Editing a minibinder against a CheW-like protein

The target is a CheW-like domain-containing protein from Clostridiaceae: MDENQYVVFYLDNEEYAIDIVKIHEINRLKEITITRVPRVPHFIEGIINLRGEVVPIINLRKKFGIDPKNISKESRIVIVKIFNKVIGLLVDSVSHVLTFETVEIAPPPEEIKISCDYITGLGKKGKRMIFLLDIEKILHMEEQQELQQMGA

The starting design is a 72-residue minibinder: MELTEEEKDAFMDAKDERYENGEDPGPNIAKAFAYFQKKIEEEDGPLSKEELKEYAEEILEEMKEEFEELNQ

Predicted complex (target, then binder):
């Protein structure tokens, strides 16, 4: 049973996690070229060619309003599938997988619910607090349409 | 516990080598990563780089075989 397994990654000094069932693969950027696309939202890093498929790349630092960072050896692209679309999430690093028991997941504070509806829970492991993301909520409807045009 | 960089690199090397050899490692790469981590956590003492790579290769092959059986 792989219920409540999450892949944990870093943006700056904070831990975030995505339900493992939403993740298709995790790639290094070694030998991957992100091609810049003009006139797209600022959080779109560009596109990549993933084995013949055009995959748009979201820079999660930029999407979440975190200061940008140059891509490093530790940077990863987390490939997810949402709304029948394959999308890459650029993150600072992927660290490990955690399993959360239901009691280890708390609702986010009200302030976070209002401003960051894509954070659906707080995973607690000892003193660590990990932001649980719903990737289907990270993009607004308009942004989803923009990405579909890039991958057409 | 978080994986070390050496542990993560061993998994990524094994995965990348399959693509370089024209093989598809299968649809469940993230779950293969989770199984790899679990196997390392169950081991007593540190694993060599070669042992880490062998574990990663074995897990990726098992996940590929399960996928092929489900799609028969």
């Amino acid at each position: 049973m792989d219920e409540n397994q999450y892949v944990v990654f870093y943006l700056d000094n904070e831990e975030y996690a995505i339900d493992i069932v939403k993740i298709h693969e995790i790639n290094r950027l070694k030998e991957i070229t992100i091609t810049r696309v003009p006139r797209v939202p600022h959080f779109i890093e560009g596109i990549i060619n993933l084995r013949g498929e055009v995959v748009p790349i979201i820079n999660l630092r930029k999407k979440f309003g975190i200061d940008p960072k140059n891509i490093s050896k530790e940077s990863r692209i987390v490939i997810v599938k949402i709304f029948n679309k394959v999308i890459g999430l650029l993150v600072d690093s992927v660290s490990h997988v955690l399993t959360f028991e239901t009691v280890e997941i708390a609702p986010p504070p009200e302030e976070i619910k209002i401003s960051c509806d894509y954070i659906t829970g707080l995973g607690k492991k000892g003193k660590r607090m990990i932001f649980l993301l719903d990737i289907e909520k990270i993009l607004h409807m308009e942004e989803q349409q923009e990405l579909q045009q890039m991958g057409a | 516990m978080e994986l070390t960089e050496e542990e993560k690199d061993a998994f990524m090397d094994a995965k990348d080598e399959r693509y370089e050899n024209g093989e598809d490692p299968g649809p469940n790469i993230a779950k293969a990563f989770a199984y790899f981590q679990k196997k390392i956590e169950e081991e007593d003492g540190p694993l060599s780089k070669e042992e880490l790579k062998e574990y990663a290769e074995e897990i990726l092959e098992e996940m590929k075989e399960e996928f092929e059986e489900l799609n028969q």

The site consists largely of target strands. The binder's first helix faces target Glu25, Asn27 and Arg28, and its second helix covers target Ile20, Ile23, His96 and Val97. Its N-terminal loop reaches target Tyr10 and His96.

Every structure and binding effect described here is predicted by computation, not measured. Each round edits the reference, meaning the best binder design so far, and is compared with it.

Round 1. Met12→Phe/Ile29→Gln/Lys38→Glu is expected to enhance affinity and becomes the reference. In the first helix, Met12 lies against target Asn27 and Arg28, whereas Phe12 fits against Ile26, Arg28 and Arg76 and adds a backbone hydrogen bond to Arg28. In the second helix, Gln29 gains hydrogen bonds to target Glu25 and the His24 backbone, while position 38 has no stable partner before or after. The ring or the new bonds may help, but their contributions cannot be separated.

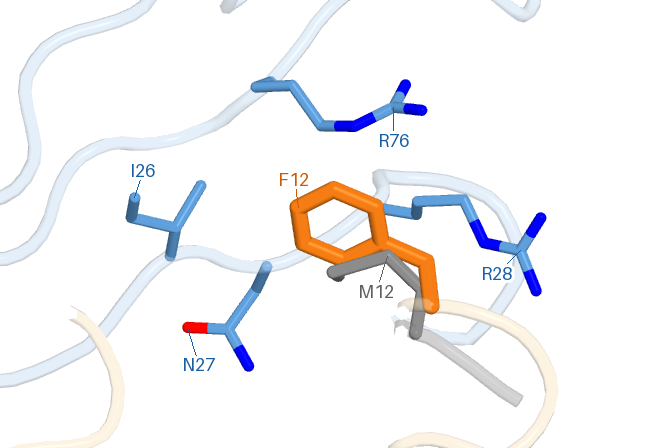
Met12→Phe, with the old side chain gray, the new one orange, and target Ile26, Asn27, Arg28 and Arg76 blue. Each close-up shows one of several predicted models, with close polar atoms joined by dashes; the text counts only contacts that most of the models share.

Round 2. Phe12→Trp/Asn28→Met is expected to reduce affinity and is dropped. Trp12 keeps target Ile26 and Arg28 but loses Arg76, and loop residue 28 gives up a faint contact with target His24. Binder Leu3 also loses its backbone hydrogen bond with target Ser95. The larger ring may shift the binder, though either edit could be responsible.

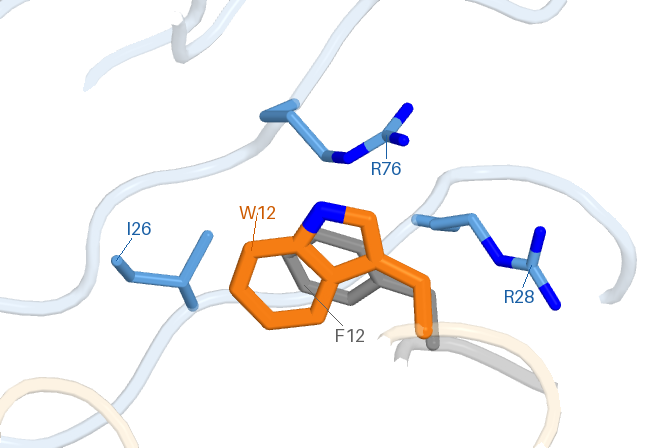
Phe12→Trp beside target Ile26, Arg28 and Arg76.

Round 3. With Lys8→Thr/Asp13→Ser, the expected effect is reduced affinity, so the reference stands. Lys8 hydrogen-bonds to the target Val94 backbone, and Asp13 forms a salt bridge with target Arg28. Their replacements only graze these partners, suggesting that reach or charge matters along the first helix, even though binder Asp9 takes up a bridge to Arg28.

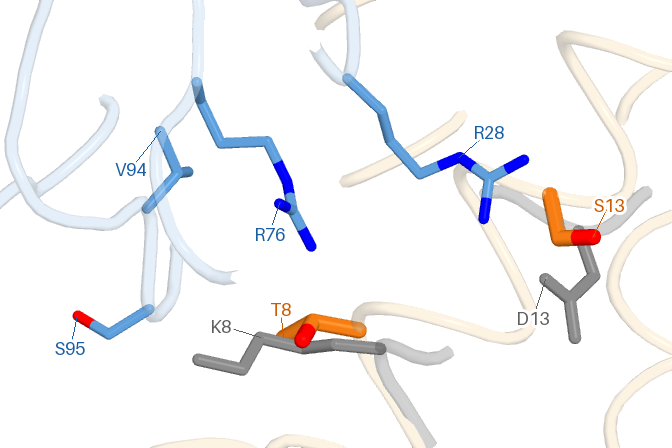
Lys8→Thr/Asp13→Ser with target Arg28, Arg76, Val94 and Ser95.

Round 4. Asp16→Tyr/Ala30→Met/Lys31→Leu is expected to reduce affinity sharply and is discarded. The variant cannot be placed reliably, so its contacts are unknown. In the reference, Asp16 pairs with target Arg28, Ala30 nestles against target Ile20 and Ile23, and Lys31 brushes Ile20. A lost charge pair and crowding at position 30 are plausible causes.

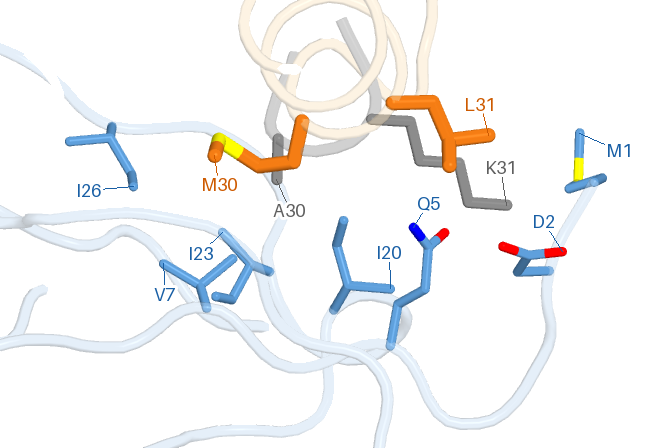
Ala30→Met/Lys31→Leu near target Val7, Ile20, Ile23 and Ile26.

Round 5. For Ala34→Ser/Glu38→Pro, a large reduction in affinity is expected, and neither edit is kept. No dependable binding arrangement emerges. Serine puts a polar group where Ala34 meets the nonpolar target Val97. Glu38 has no lasting target contact, but proline lacks the backbone NH that a helix uses and may distort the second helix.

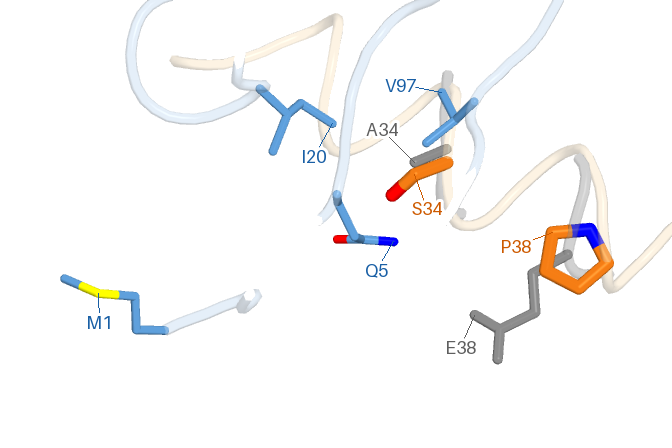
Ala34→Ser/Glu38→Pro with target Met1, Gln5, Ile20 and Val97.

Round 6. Tyr19→His is expected to leave affinity about the same, and the reference keeps tyrosine. This first-helix position loses its contact with target Arg51, while binder Lys15 gains a hydrogen bond to the target Ile26 backbone. Either the changes offset each other or the ring's contact contributes little.

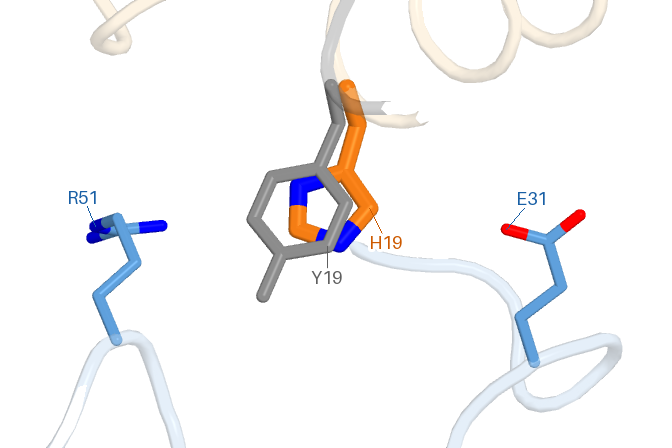
Tyr19→His near target Glu31 and Arg51.

Round 7. Leu3→Glu, in the N-terminal loop, is expected to reduce affinity greatly and is rejected. Leu3 makes a backbone-to-backbone hydrogen bond with target Ser95, and the variant's placement is too uncertain to compare. Glutamate could in principle make the same bond, so leucine may matter by holding the loop in position.

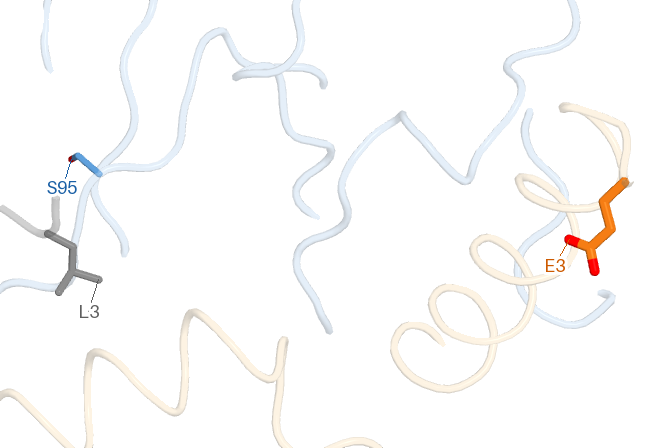
Leu3→Glu beside target Ser95, with the variant laid onto the earlier design's pose.

Round 8. Together, Lys15→Gln/Asp16→Glu are expected to enhance affinity, and both are carried forward. Where Lys15 rests against target Asn27, Gln15 hydrogen-bonds to the target Ile26 backbone, and Glu16 preserves the salt bridge with target Arg28. Binder Asp9, Tyr19 and Ala30 gain polar contacts with target Arg28, Glu25 and His24, respectively, although binder Phe12 loses its backbone bond. The helices may sit better along the strand as a result.

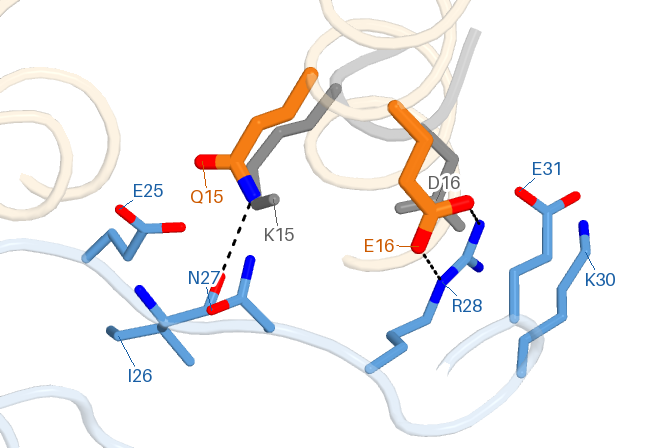
Lys15→Gln/Asp16→Glu facing target Glu25, Ile26, Asn27 and Arg28.

Round 9. Pro25→Ile is expected to enhance affinity and joins the reference. In the loop between the helices, proline touches target Arg51, whereas isoleucine has no consistent partner. Nearby, binder Pro27 now meets target His24. Any benefit is probably indirect, perhaps from relaxing the constraint that proline places on the loop.

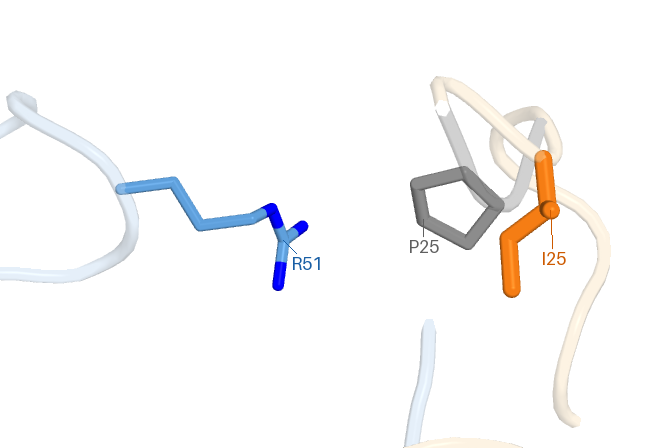
Pro25→Ile near target Arg51.

Round 10. Enhanced affinity is expected from Gln29→Ala, which gives the new reference. Alanine retains both the backbone hydrogen bond with target His24 and the packing against target Glu25. Binder Pro27 trades its His24 contact for a backbone bond to target Lys81. A long side chain seems unnecessary here, and alanine's helical preference may steady the start of the second helix.

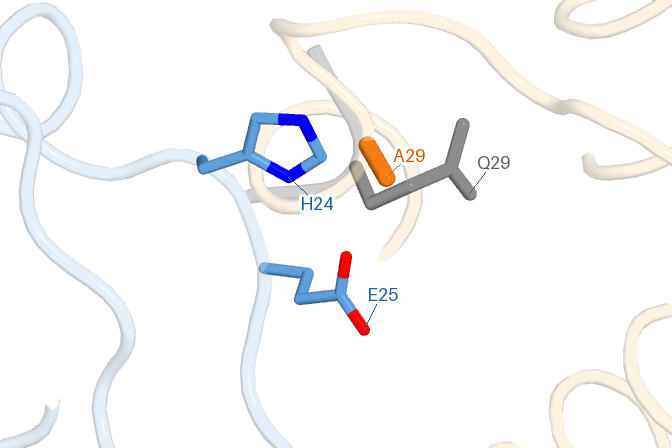
Gln29→Ala beside target His24 and Glu25.

Round 11. Gln37→Leu is expected to reduce affinity strongly, so glutamine stays. Both side chains lie against target His96 and Val97, but leucine cannot reproduce glutamine's hydrogen bond to the Val97 backbone. Binder Leu3 also loses its bond with target Ser95. The amide therefore appears to anchor the second helix in a way that packing alone does not.

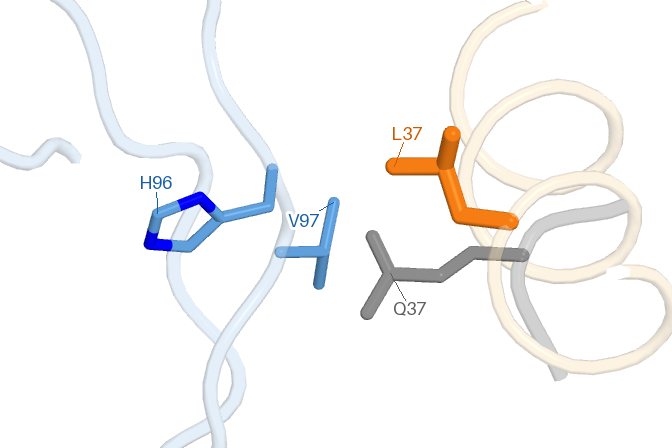
Gln37→Leu against target His96 and Val97.

Round 12. Met1→Thr is expected to reduce affinity substantially and is set aside. Either residue only skims target His96. Farther away, binder Pro27 loses its bond to target Lys81 and binder Tyr19 its packing against target Glu25, but the local contacts do not explain so large an effect.

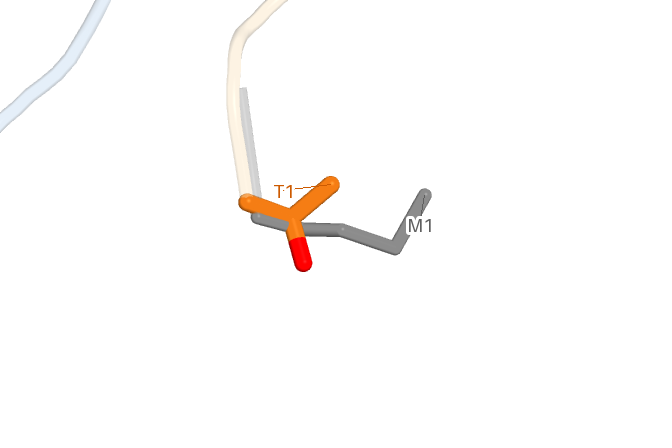
Met1→Thr, with no target residue close enough to be drawn.

Round 13. The pair Glu16→Lys/Ala34→Arg is expected to reduce affinity sharply and is not retained. Lys16 touches target Glu31 but forfeits the salt bridge with target Arg28. Arg34 keeps the contact with target Val97 and adds others, including a salt bridge to target Asp2 and a hydrogen bond to target Gln5. The charge reversal may outweigh these gains, or arginine may be too bulky, and the binder's middle loop also loses its bonds to target Lys81.

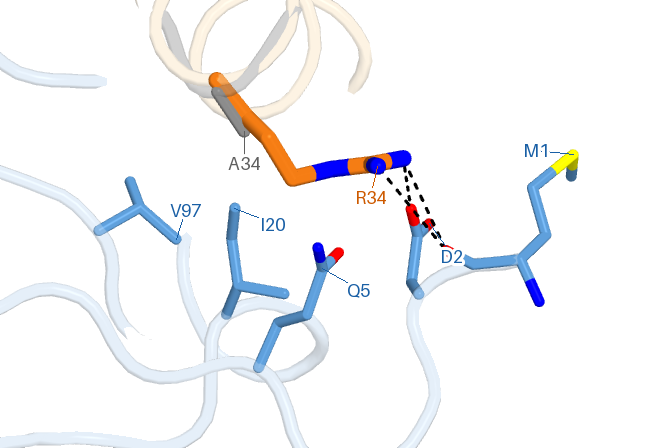
Ala34→Arg among target Asp2, Gln5, Ile20 and Val97.

Round 14. Gln15→Lys restores the starting residue and is expected to reduce affinity greatly, leaving the reference unchanged. Lysine keeps the bond to the target Ile26 backbone and adds a salt bridge with target Glu25, while binder Tyr19 loses its packing there. The contacts hardly explain the result, although stripping water from a charged group can cost more than a bridge repays. This single edit supports a role for Gln15 in round 8.

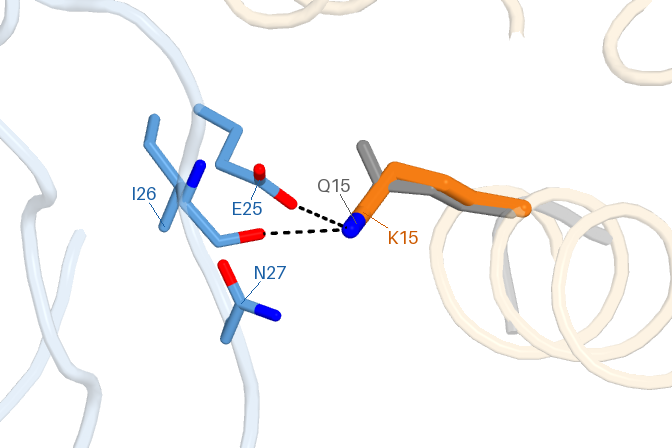
Gln15→Lys with target Glu25, Ile26 and Asn27.

Round 15. Glu2→Asn/Pro27→Asn is expected to reduce affinity by a wide margin and is dropped. Asn2 hydrogen-bonds to target His96 and avoids the like charge of target Glu15, but loses glutamate's contacts with target Tyr10 and Ser95. Asn27 settles against target His24, and binder residues 27 and 28 both lose their bonds to target Lys81. Either loop could account for the outcome.

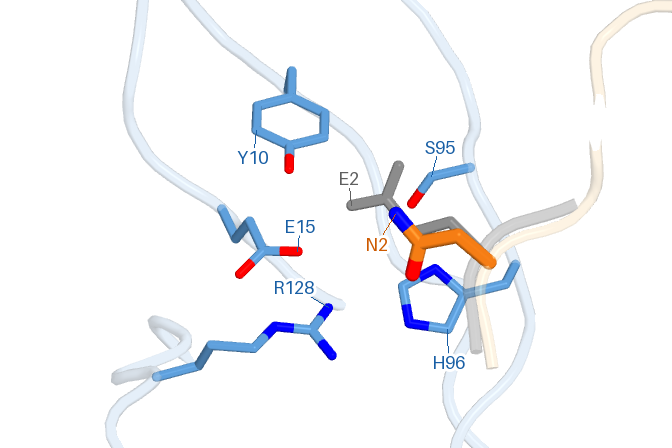
Glu2→Asn among target Tyr10, Glu15, Ser95, His96 and Arg128.

Round 16. Tyr35→Ile leaves expected affinity essentially unchanged and is not adopted. Tyrosine only brushes target Met1, and isoleucine finds no regular partner, which suggests that this second-helix position is peripheral to the interface.

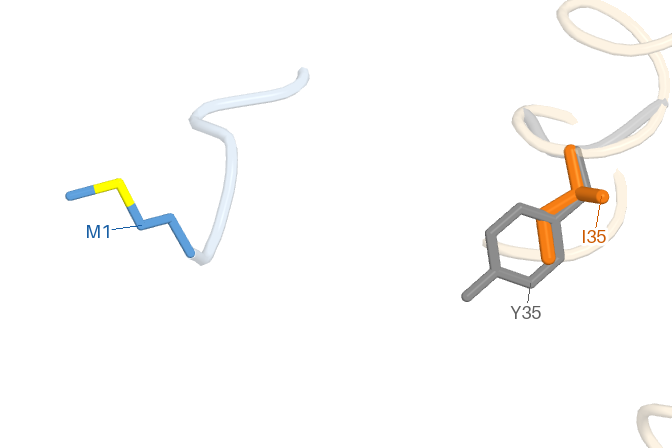
Tyr35→Ile near target Met1.

Round 17. Met1→Lys is expected to reduce affinity, so methionine remains. Lysine keeps the faint contact with target His96 and also approaches target Arg128. Like charges might repel here, but that cannot explain the larger penalty for neutral threonine, and the preference for methionine remains unexplained.

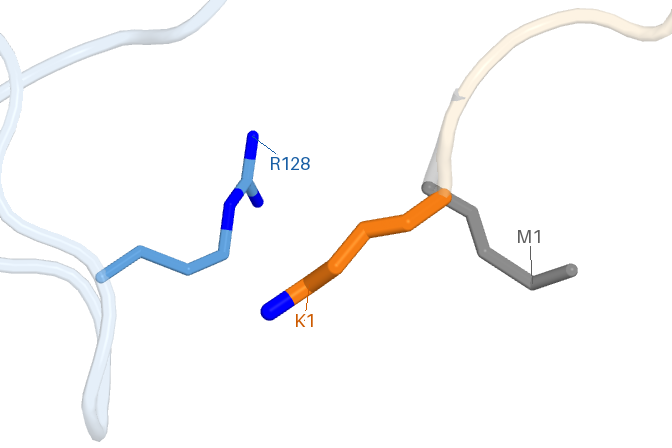
Met1→Lys near target Arg128.

The best design overall is the reference from round 10: MELTEEEKDAFFDAQEERYENGEDIGPNAAKAFAYFQEKIEEEDGPLSKEELKEYAEEILEEMKEEFEELNQ

It carries Met12→Phe/Lys15→Gln/Asp16→Glu/Pro25→Ile/Ile29→Ala/Lys38→Glu. Together these edits are expected to enhance affinity greatly over the start, and the interface is predicted with confidence.

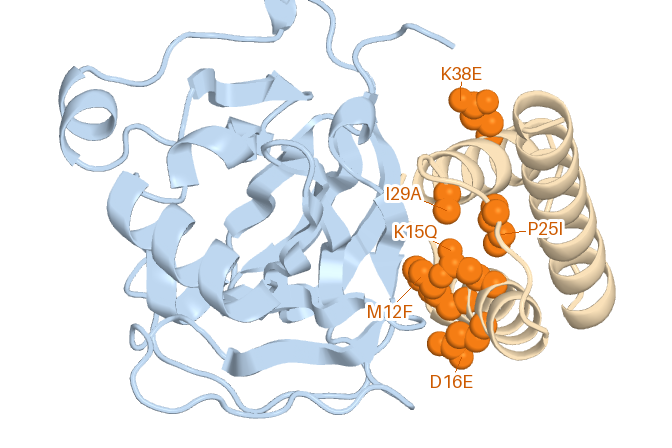
The final complex, with the target pale blue, the binder pale orange and the side chains that differ from the start as orange spheres.

For this target, the predictions favor a binder that hydrogen-bonds to exposed strand backbone. Binder Leu3 pairs with target Ser95, and binder Ala29 and Ala30 with target His24, all through their main chains. The side chains of binder Lys8, Gln15 and Gln37 reach the backbones of target Val94, Ile26 and Val97, respectively, with a neutral amide preferred at 15 and 37.

Around these bonds, the favored design sets Phe12 against target Ile26, Arg28 and Arg76, and surrounds Arg28 with acidic binder residues 9, 13 and 16. Small side chains at binder positions 30 and 34 join Phe33 over the nonpolar patch. In the binder's loops, Glu2 reaches target Tyr10, Pro27 and Asn28 hold target Lys81, and isoleucine is preferred to proline at 25.

The predictions disfavor lysine at binder position 15, leucine at 37, glutamate at 3, and threonine or lysine at 1. Combined edits argue, less conclusively, against removing acids near target Arg28, enlarging binder residues 12, 30 or 34, and putting proline in the second helix.